Designing a nanobody against translation initiation factor IF-1

The target is translation initiation factor IF-1: MVKDEKSKTLFEVEGAVTALLPAAEFRVKLDNEHEIICHVSGKVRRSKIRIIIGDRVLVEMSIYDRNAKKGRIIRRLKGTSDRTISK

The starting nanobody, numbered sequentially along its chain: EVQLVESGGGLVQAGGSLRLSCVASGITDEDHAMAWYRQPPGNERDWVATIAFFFEMYADSVKGRFTVSRDNAKNTLYLQMNSLEPEDTATYYCWDEENKIWGQGTLVTVSS

Computed backbone of the complex, before any changes:
């Protein structure tokens, strides 16, 4: 039963970055209205992708990470603040 | 021993609302992840909604219509179902992720 297709334990949710925090963490407002602190995945970090306020991101959350209460940014999504928008 | 008892199912018109309850005995951990699943007639059991300590998540087919919640003082998980459609007809099961236990199910029938 555990880990079959019917046991939904890992979730991906889109959100927008609302703050840059120390230690390469980010505050993200998820599209389901929750606000969560996130770190970047190893893949995102190795790709040297820069994440700034206003970027849309895909966040992975697990029900088993109860002590962390943090999401993991696994991808920066296109079509938002990808252009230079410093104002 | 942990036991889950669902209630609140029944026959309802399309567009109507129902609230399902799942009373859990023997559970004391408020961070406890719990979920609702449903099994339409002749089909596999599908995920509907999950509630954990700091988030709630929904299947795309029920977003905006269903709300999962819980009252830890009563050890009760709820599913508020609004704007019901015939496709929501199913037996609804409460699932305790930590103890890996299903409830017995409560039947919801949505007539057109």
């Amino acid at each position: 039963m555990v880990k079959d297709e019917k046991s939904k334990t890992l979730f991906e949710v889109e959100g927008a970055v609302t703050a840059l925090l120390p230690a390469a963490e980010f505050r993200v407002k998820l599209d389901n209205e929750h606000e969560i602190i996130c770190h970047v995945s190893g893949k995102v970090r190795r790709s040297k992708i820069r994440i700034i306020i206003g970027d849309r991101v895909l966040v992975e959350m697990s029900i088993y990470d109860r002590n962390a209460k943090k999401g993991r940014i696994i991808r920066r999504l296109k079509g938002t603040s990808d252009r230079t928008i410093s104002k | 021993e942990v036991q889950l008892v669902e209630s609140g199912g029944g026959l309802v018109q399309a567009g109507g609302s129902l609230r399902l309850s799942c009373v859990a005995s023997g559970i004391t951990d408020e961070d406890h992840a719990m979920a609702w699943y449903r099994q339409p007639p002749g089909n596999e059991r599908d995920w509907v909604a999950t509630i954990a300590f700091f988030f709630e998540m929904y299947a795309d087919s029920v977003k905006g219509r269903f709300t999962v919640s819980r009252d830890n003082a009563k050890n009760t998980l709820y599913l508020q179902m609004n704007s019901l459609e015939p496709e929501d007809t199913a037996t609804y099961y409460c699932w305790d992720e930590e103890n890996k236990i299903w409830g017995q199910g409560t039947l919801v029938t949505v007539s057109s």

All structures and binding effects described here are computed predictions, not laboratory measurements.

Step 1. W95I and K100W, both in CDR3, rank worse than the starting design, our baseline. The binder's Trp95 only grazes the target's Ser7, while its Lys100 hydrogen-bonds to the target's Tyr64. The variant cannot be placed reliably on the target. Losing lysine's flexible polar tip may matter, but the edits cannot be judged separately.

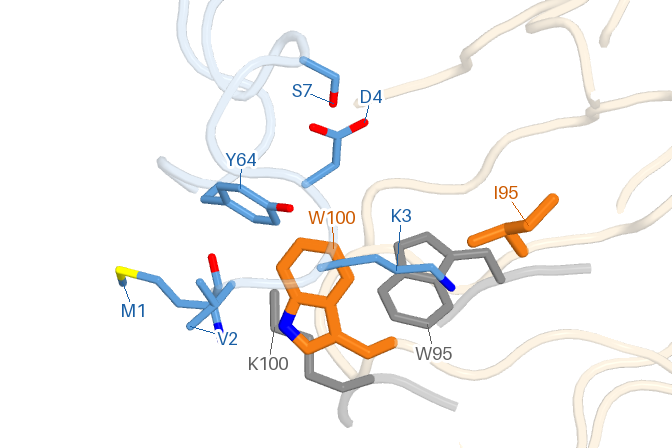
K100W and W95I near the target's Asp4, Ser7 and Tyr64, with old side chains gray, new ones orange and target residues blue. Only one of the repeated predictions is pictured each time, with dashes for its possible hydrogen bonds; the discussion ignores those that don't recur across predictions.

Step 2. M57W in CDR2 and E97Y in CDR3 strengthen predicted binding, and both enter the baseline. Trp57 keeps methionine's contacts with the target's Phe11 and Val13 and adds a hydrogen bond to the Glu12 backbone. Tyr97 gives up glutamate's hydrogen bonds to the target's Ser7 and Tyr64, bonding instead to the Lys8 backbone and resting against Ile63 and Tyr64. The pose shifts, moving the binder's Phe54 from the target's Ile36 to Asn32 and His34. Rings that can also hydrogen-bond plausibly suit this greasy surface edged with exposed backbone.

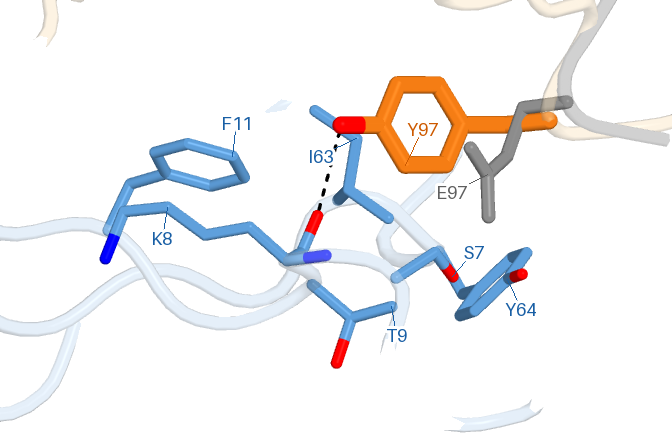
E97Y beside the target's Lys8, Ile63 and Tyr64.

Step 3. With F55S and W57R in CDR2, the design ranks far worse. The baseline's Phe55 lies against the target's Leu30, Asn32 and Met61, and its Trp57 covers Phe11 and Val13. No dependable pose emerges, probably because a small polar residue and a charged one cover this mostly hydrophobic patch poorly.

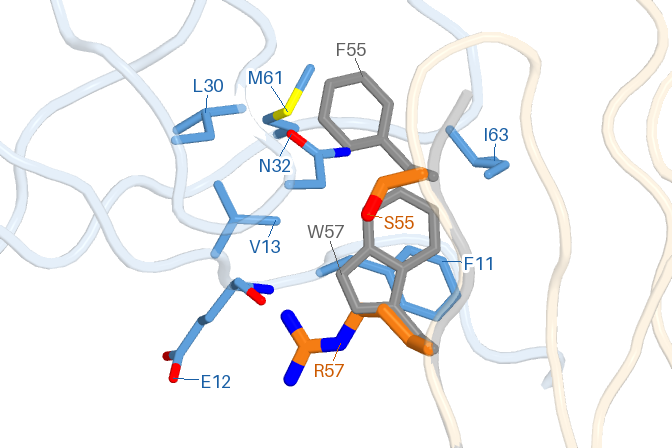
W57R and F55S, laid onto the earlier pose, near the target's Phe11, Val13, Leu30 and Met61.

Step 4. F55I with Y97R makes predicted binding much weaker. Isoleucine keeps binder position 55 hydrophobic but branches near the backbone, while arginine replaces the ring at 97 with a positive charge near the target's Lys8. Either could be disruptive, and the pose is too uncertain to show which.

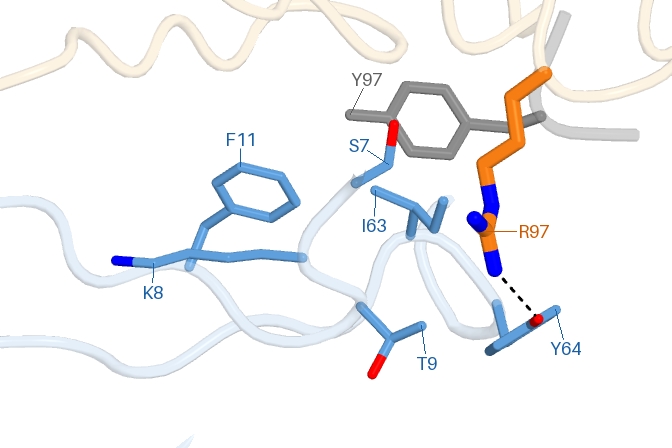
Y97R near the target's Lys8, Ile63 and Tyr64.

Step 5. W57F and Y97R also rank far below the baseline, without a settled pose. Phenylalanine is aromatic but lacks the ring NH with which the binder's Trp57 can bond to the target's Glu12 backbone. Arginine at 97 is common to this step and the previous one, which makes it a suspect without isolating it.

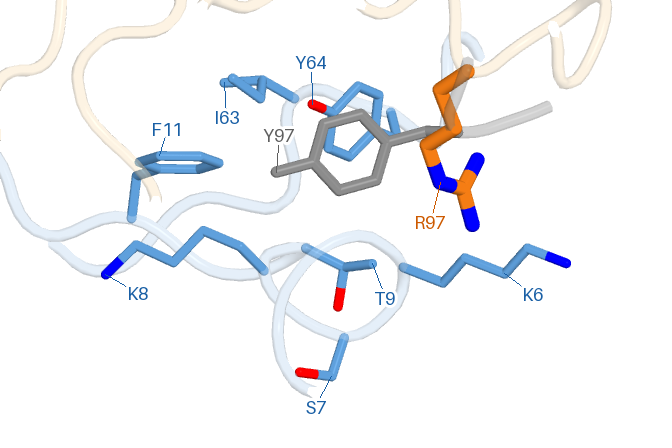
Y97R among the target's Ser7, Lys8, Phe11 and Tyr64.

Step 6. F55L and Y97G leave the ranking about level, so the baseline stays. Leu55 touches the target's Val13 and Asn32, leaving Leu30 and Met61, and Gly97 hardly reaches Tyr64. The pose shifts, and the binder's Ala33 and Thr50 now meet the target's Tyr64, Thr50 with a hydrogen bond. These contacts may compensate for the missing ring, so tyrosine at 97 is not indispensable.

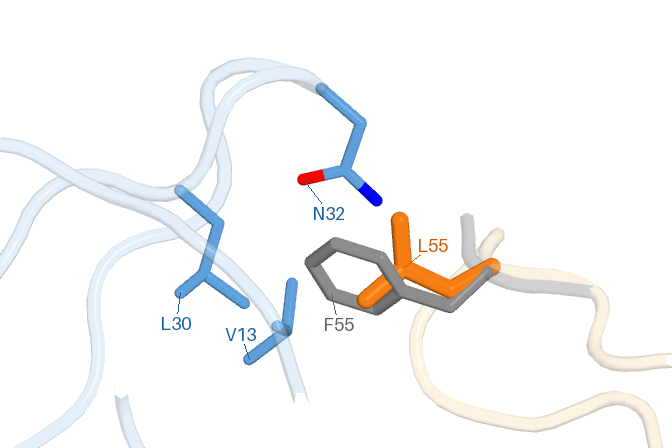
F55L by the target's Val13, Leu30 and Asn32, with the old binder laid onto the new pose.

Step 7. Predicted binding is far weaker with F54V and Y97D, and the binder's placement becomes unclear. Valine has less reach than Phe54, which leans on the target's His34. Aspartate at binder position 97 puts a short, charged group where a ring met the target's Ile63 and Tyr64, and shielding that charge from water may be costly.

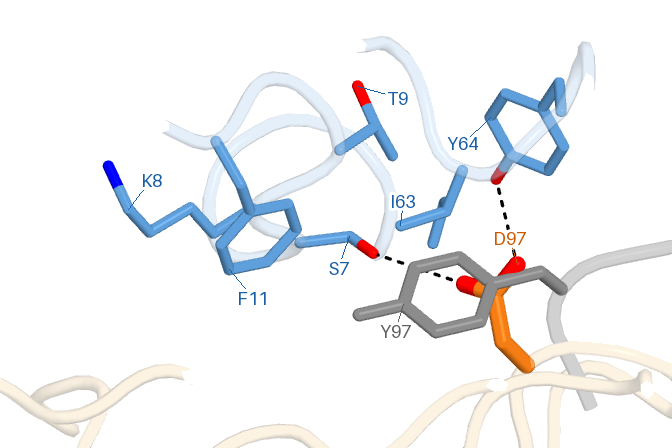
Y97D close to the target's Lys8, Ile63 and Tyr64.

Step 8. F53A in CDR2 and E98D in CDR3 rank better and are carried forward. The binder's Phe53 touches the target's Ala68, whereas Ala53 makes no lasting contact. Asp98 keeps glutamate's salt bridge to the target's Arg66. Elsewhere, the binder's Ala33 gains contact with Arg66, and its Phe55 loses the target's Asn32. Less bulk and a shorter acid may let the loops settle around the arginine, though the contacts only partly explain the gain.

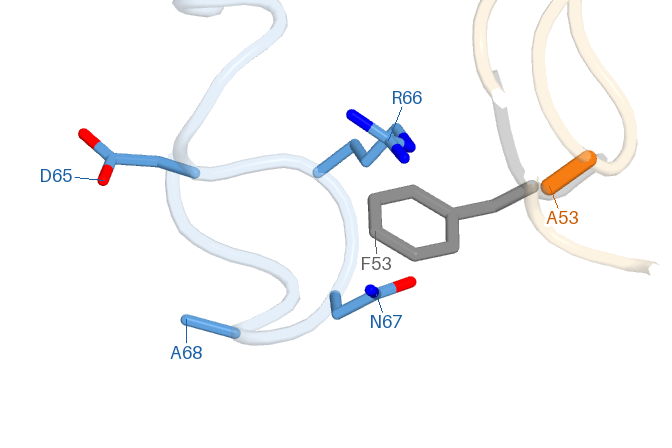
F53A near the target's Arg66, Asn67 and Ala68.

Step 9. W57I with Y97E ranks much worse. The edits remove the rings that hydrogen-bond to the target's backbone at Glu12 and Lys8, and no reliable pose remains. Glutamate at 97 did bind in the starting model, alongside the binder's Met57, so its effect may depend on the rest of the interface.

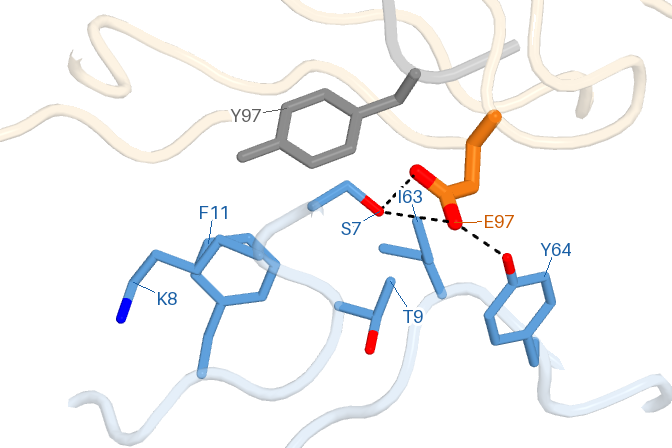
Y97E facing the target's Lys8, Phe11, Ile63 and Tyr64.

Step 10. A33P in CDR1, paired with W57I, greatly weakens predicted binding. Ile57 still touches the target's Phe11 and Val13 but cannot supply the hydrogen bond to Glu12. Pro33 retains the target's Ile63 and loses Arg66. In the shifted pose, the binder's Asp29 gains a salt bridge to Arg66, while its Phe54 loses the backbone bond to the target's Asn32. Hydrophobic contact alone may be too little at 57, although proline could also be straining its loop.

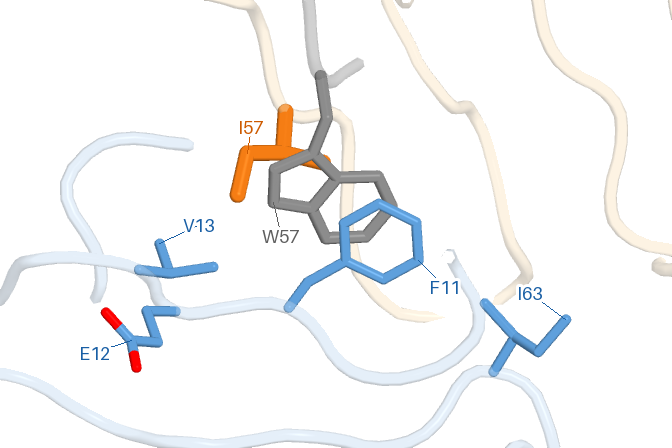
W57I against the target's Phe11, Glu12 and Val13.

Step 11. A33R and F54W together rank far worse, with no trustworthy pose. The binder's Ala33 sits against the target's Ile63 and Arg66, so arginine would bring both bulk and a like charge to that spot. Tryptophan enlarges the binder's ring beside the target's His34, but its own effect cannot be read from this pair.

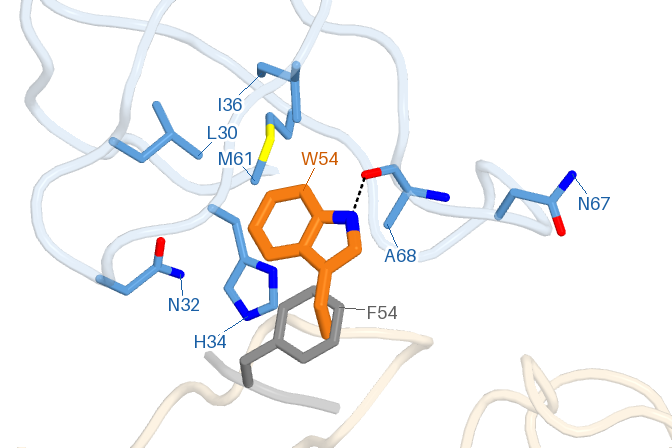
F54W near the target's Leu30, Asn32, His34 and Ile36.

Step 12. Predicted binding is weaker with F55Y and K100E. Tyr55 keeps phenylalanine's contacts with the target's Val13, Leu30 and Met61 and adds Asn32. Glu100 loses lysine's hydrogen bond to the target's Tyr64, and the binder's Ala33 slips off Arg66. Those losses, or a hydroxyl in greasy surroundings, may outweigh the added contact.

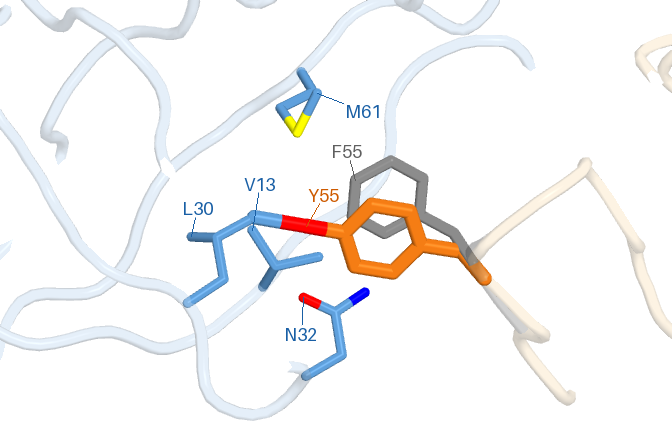
F55Y among the target's Val13, Leu30, Asn32 and Met61.

Step 13. F55G with Y97M falls far down the ranking and yields no convincing pose. Glycine removes the binder side chain covering the target's Val13, Leu30 and Met61, and may loosen CDR2. Methionine at 97 is hydrophobic but has no hydroxyl to offer the target's Lys8 backbone.

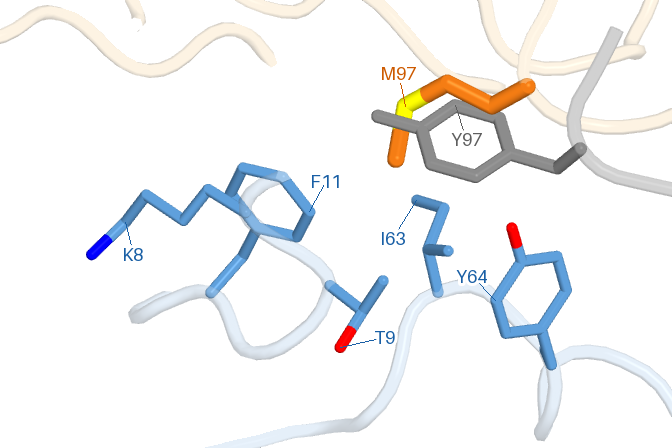
Y97M beside the target's Lys8, Ile63 and Tyr64.

Step 14. A52I and F54W, both in CDR2, give stronger predicted binding and join the baseline. Ile52 rests against the target's Ile63 and Arg66, which alanine scarcely reached. Trp54 keeps the His34 contact and the backbone bond to Asn32, and spreads across the target's Leu30, Ile36, Met61 and Arg66. The target's Met61 also trades the binder's Phe55 for Trp57. The larger side chains seem to fill spare room together. Since Trp54 is accommodated here, Arg33 becomes the likelier problem in step 11.

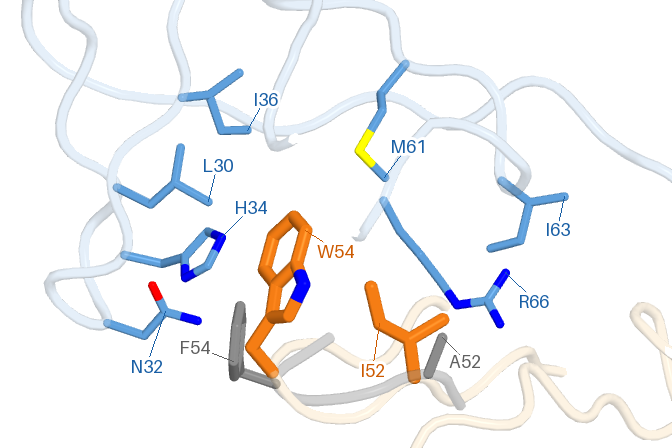
F54W and A52I with the target's Leu30, His34, Ile36, Met61, Ile63 and Arg66.

Step 15. I52L and D98E, both chemically conservative, rank far worse. Leu52 keeps the target's Ile63 but loses Arg66, while Glu98 preserves the salt bridge to that arginine. The binder's Asp31 loses its backbone hydrogen bond to Arg66, and its Ala33 loses touch with it too. The fit around the target's arginine apparently depends on side-chain shape and length as well as charge.

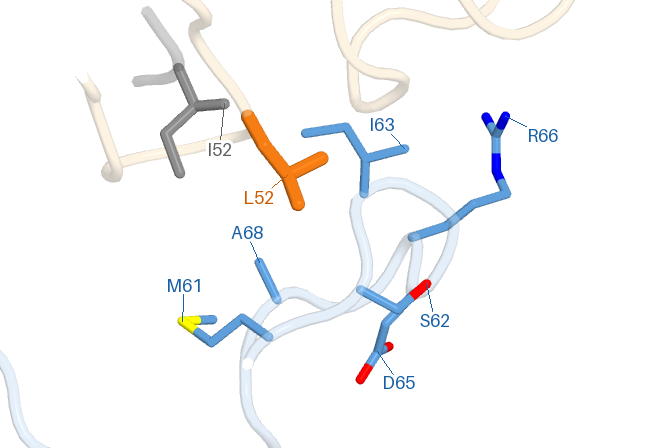
I52L next to the target's Ile63 and Arg66.

Step 16. W95R with D98S leaves predicted binding much weaker and the pose unresolved. The binder's Trp95, which now lies against the target's Ser7, gives way to a flexible, charged chain. Serine at 98 cannot form a salt bridge with the target's Arg66. Both edits make CDR3 more positive, which may suit this basic target poorly.

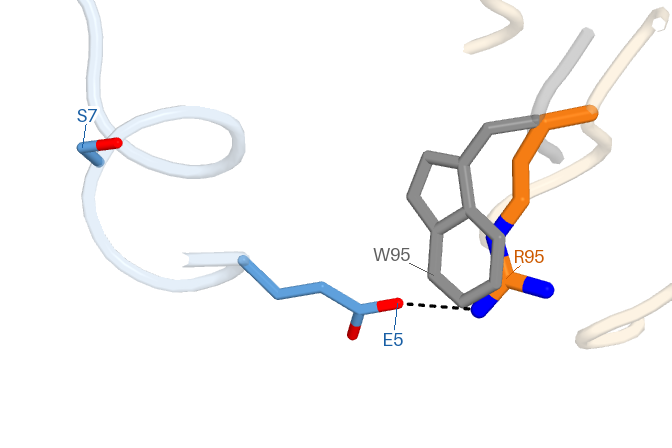
W95R near the target's Glu5 and Ser7.

Step 17. W57F and Y97Q rank well below the baseline, a large drop with no secure pose. By now the binder's Tyr97 touches the target's Lys8, Phe11, Ile63 and Tyr64, with hydrogen bonds at Lys8 and Tyr64. Glutamine can hydrogen-bond but lacks a broad ring, while Phe57 again gives up the bond to the target's Glu12.

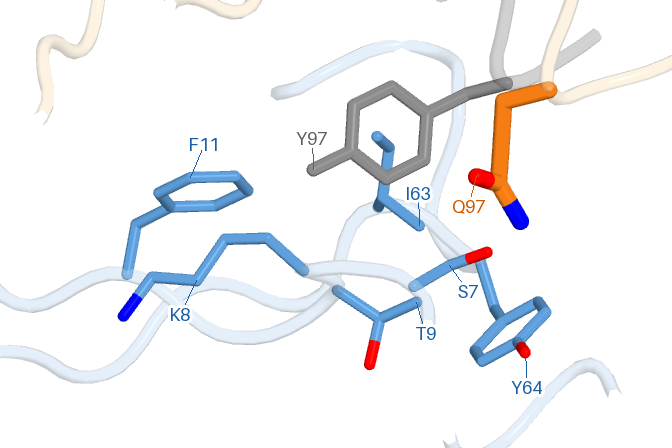
Y97Q among the target's Lys8, Phe11, Ile63 and Tyr64.

Step 18. D31Y in CDR1 and T50G in CDR2 make predicted binding far weaker, and the binder cannot be positioned with confidence. Its Asp31 bonds to the target's Arg66 through backbone, which tyrosine could in principle retain, though with more bulk and no negative charge. Glycine removes the binder's Thr50 contact with the target's Phe11. Either change might be responsible.

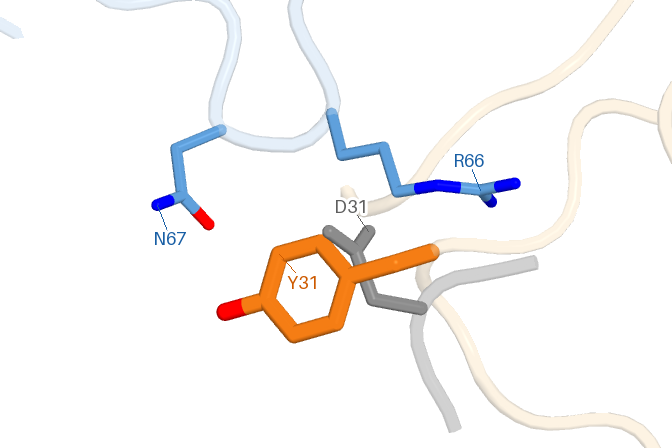
D31Y beside the target's Arg66 and Asn67.

The best design is the baseline from step 14, carrying A52I, F53A, F54W, M57W, E97Y and E98D. It ranks far better than the start, and its predicted interface is moderately confident.

Its sequence is: EVQLVESGGGLVQAGGSLRLSCVASGITDEDHAMAWYRQPPGNERDWVATIIAWFEWYADSVKGRFTVSRDNAKNTLYLQMNSLEPEDTATYYCWDYDNKIWGQGTLVTVSS

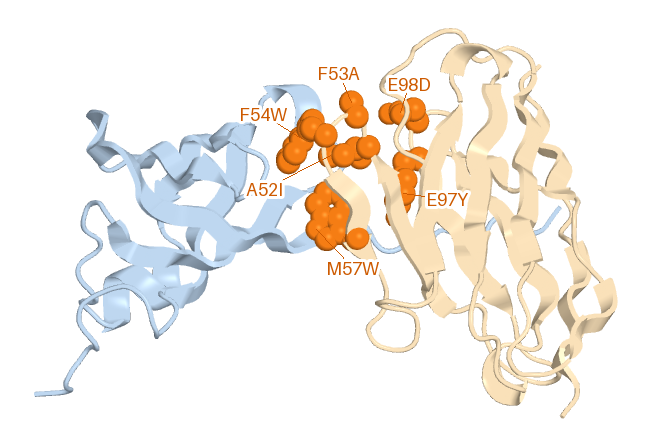
The final complex, with the target pale blue, the binder pale orange and side chains that differ from the start as orange spheres.

The predictions favor broad hydrophobic cover of the target's Phe11, Val13, Leu30, Ile36, Met61 and Ile63, with hydrogen bonds around the edge. In the binder, that means tryptophan at 54, a hydrophobic residue such as phenylalanine at 55, and tryptophan at 57, reaching the target's Glu12 backbone. Tyrosine at 97 spans the target's Lys8, Ile63 and Tyr64, although glycine is tolerated alongside Leu55 in a shifted pose. The binder's Tyr37, Trp47, Thr50 and Trp95 add contacts along the target's Ser7, Lys8 and Phe11.

Around the target's Arg66, the predictions favor a close fit from the binder's Ile52, a small Ala33, the Asp31 backbone and a short acid at 98, with no need for a ring at 53. They disfavor variants with charge or small polar residues at the binder's aromatic positions, substitutes for Trp57, or proline or arginine at 33. Because every edit comes paired with another, these preferences are inferred from combinations.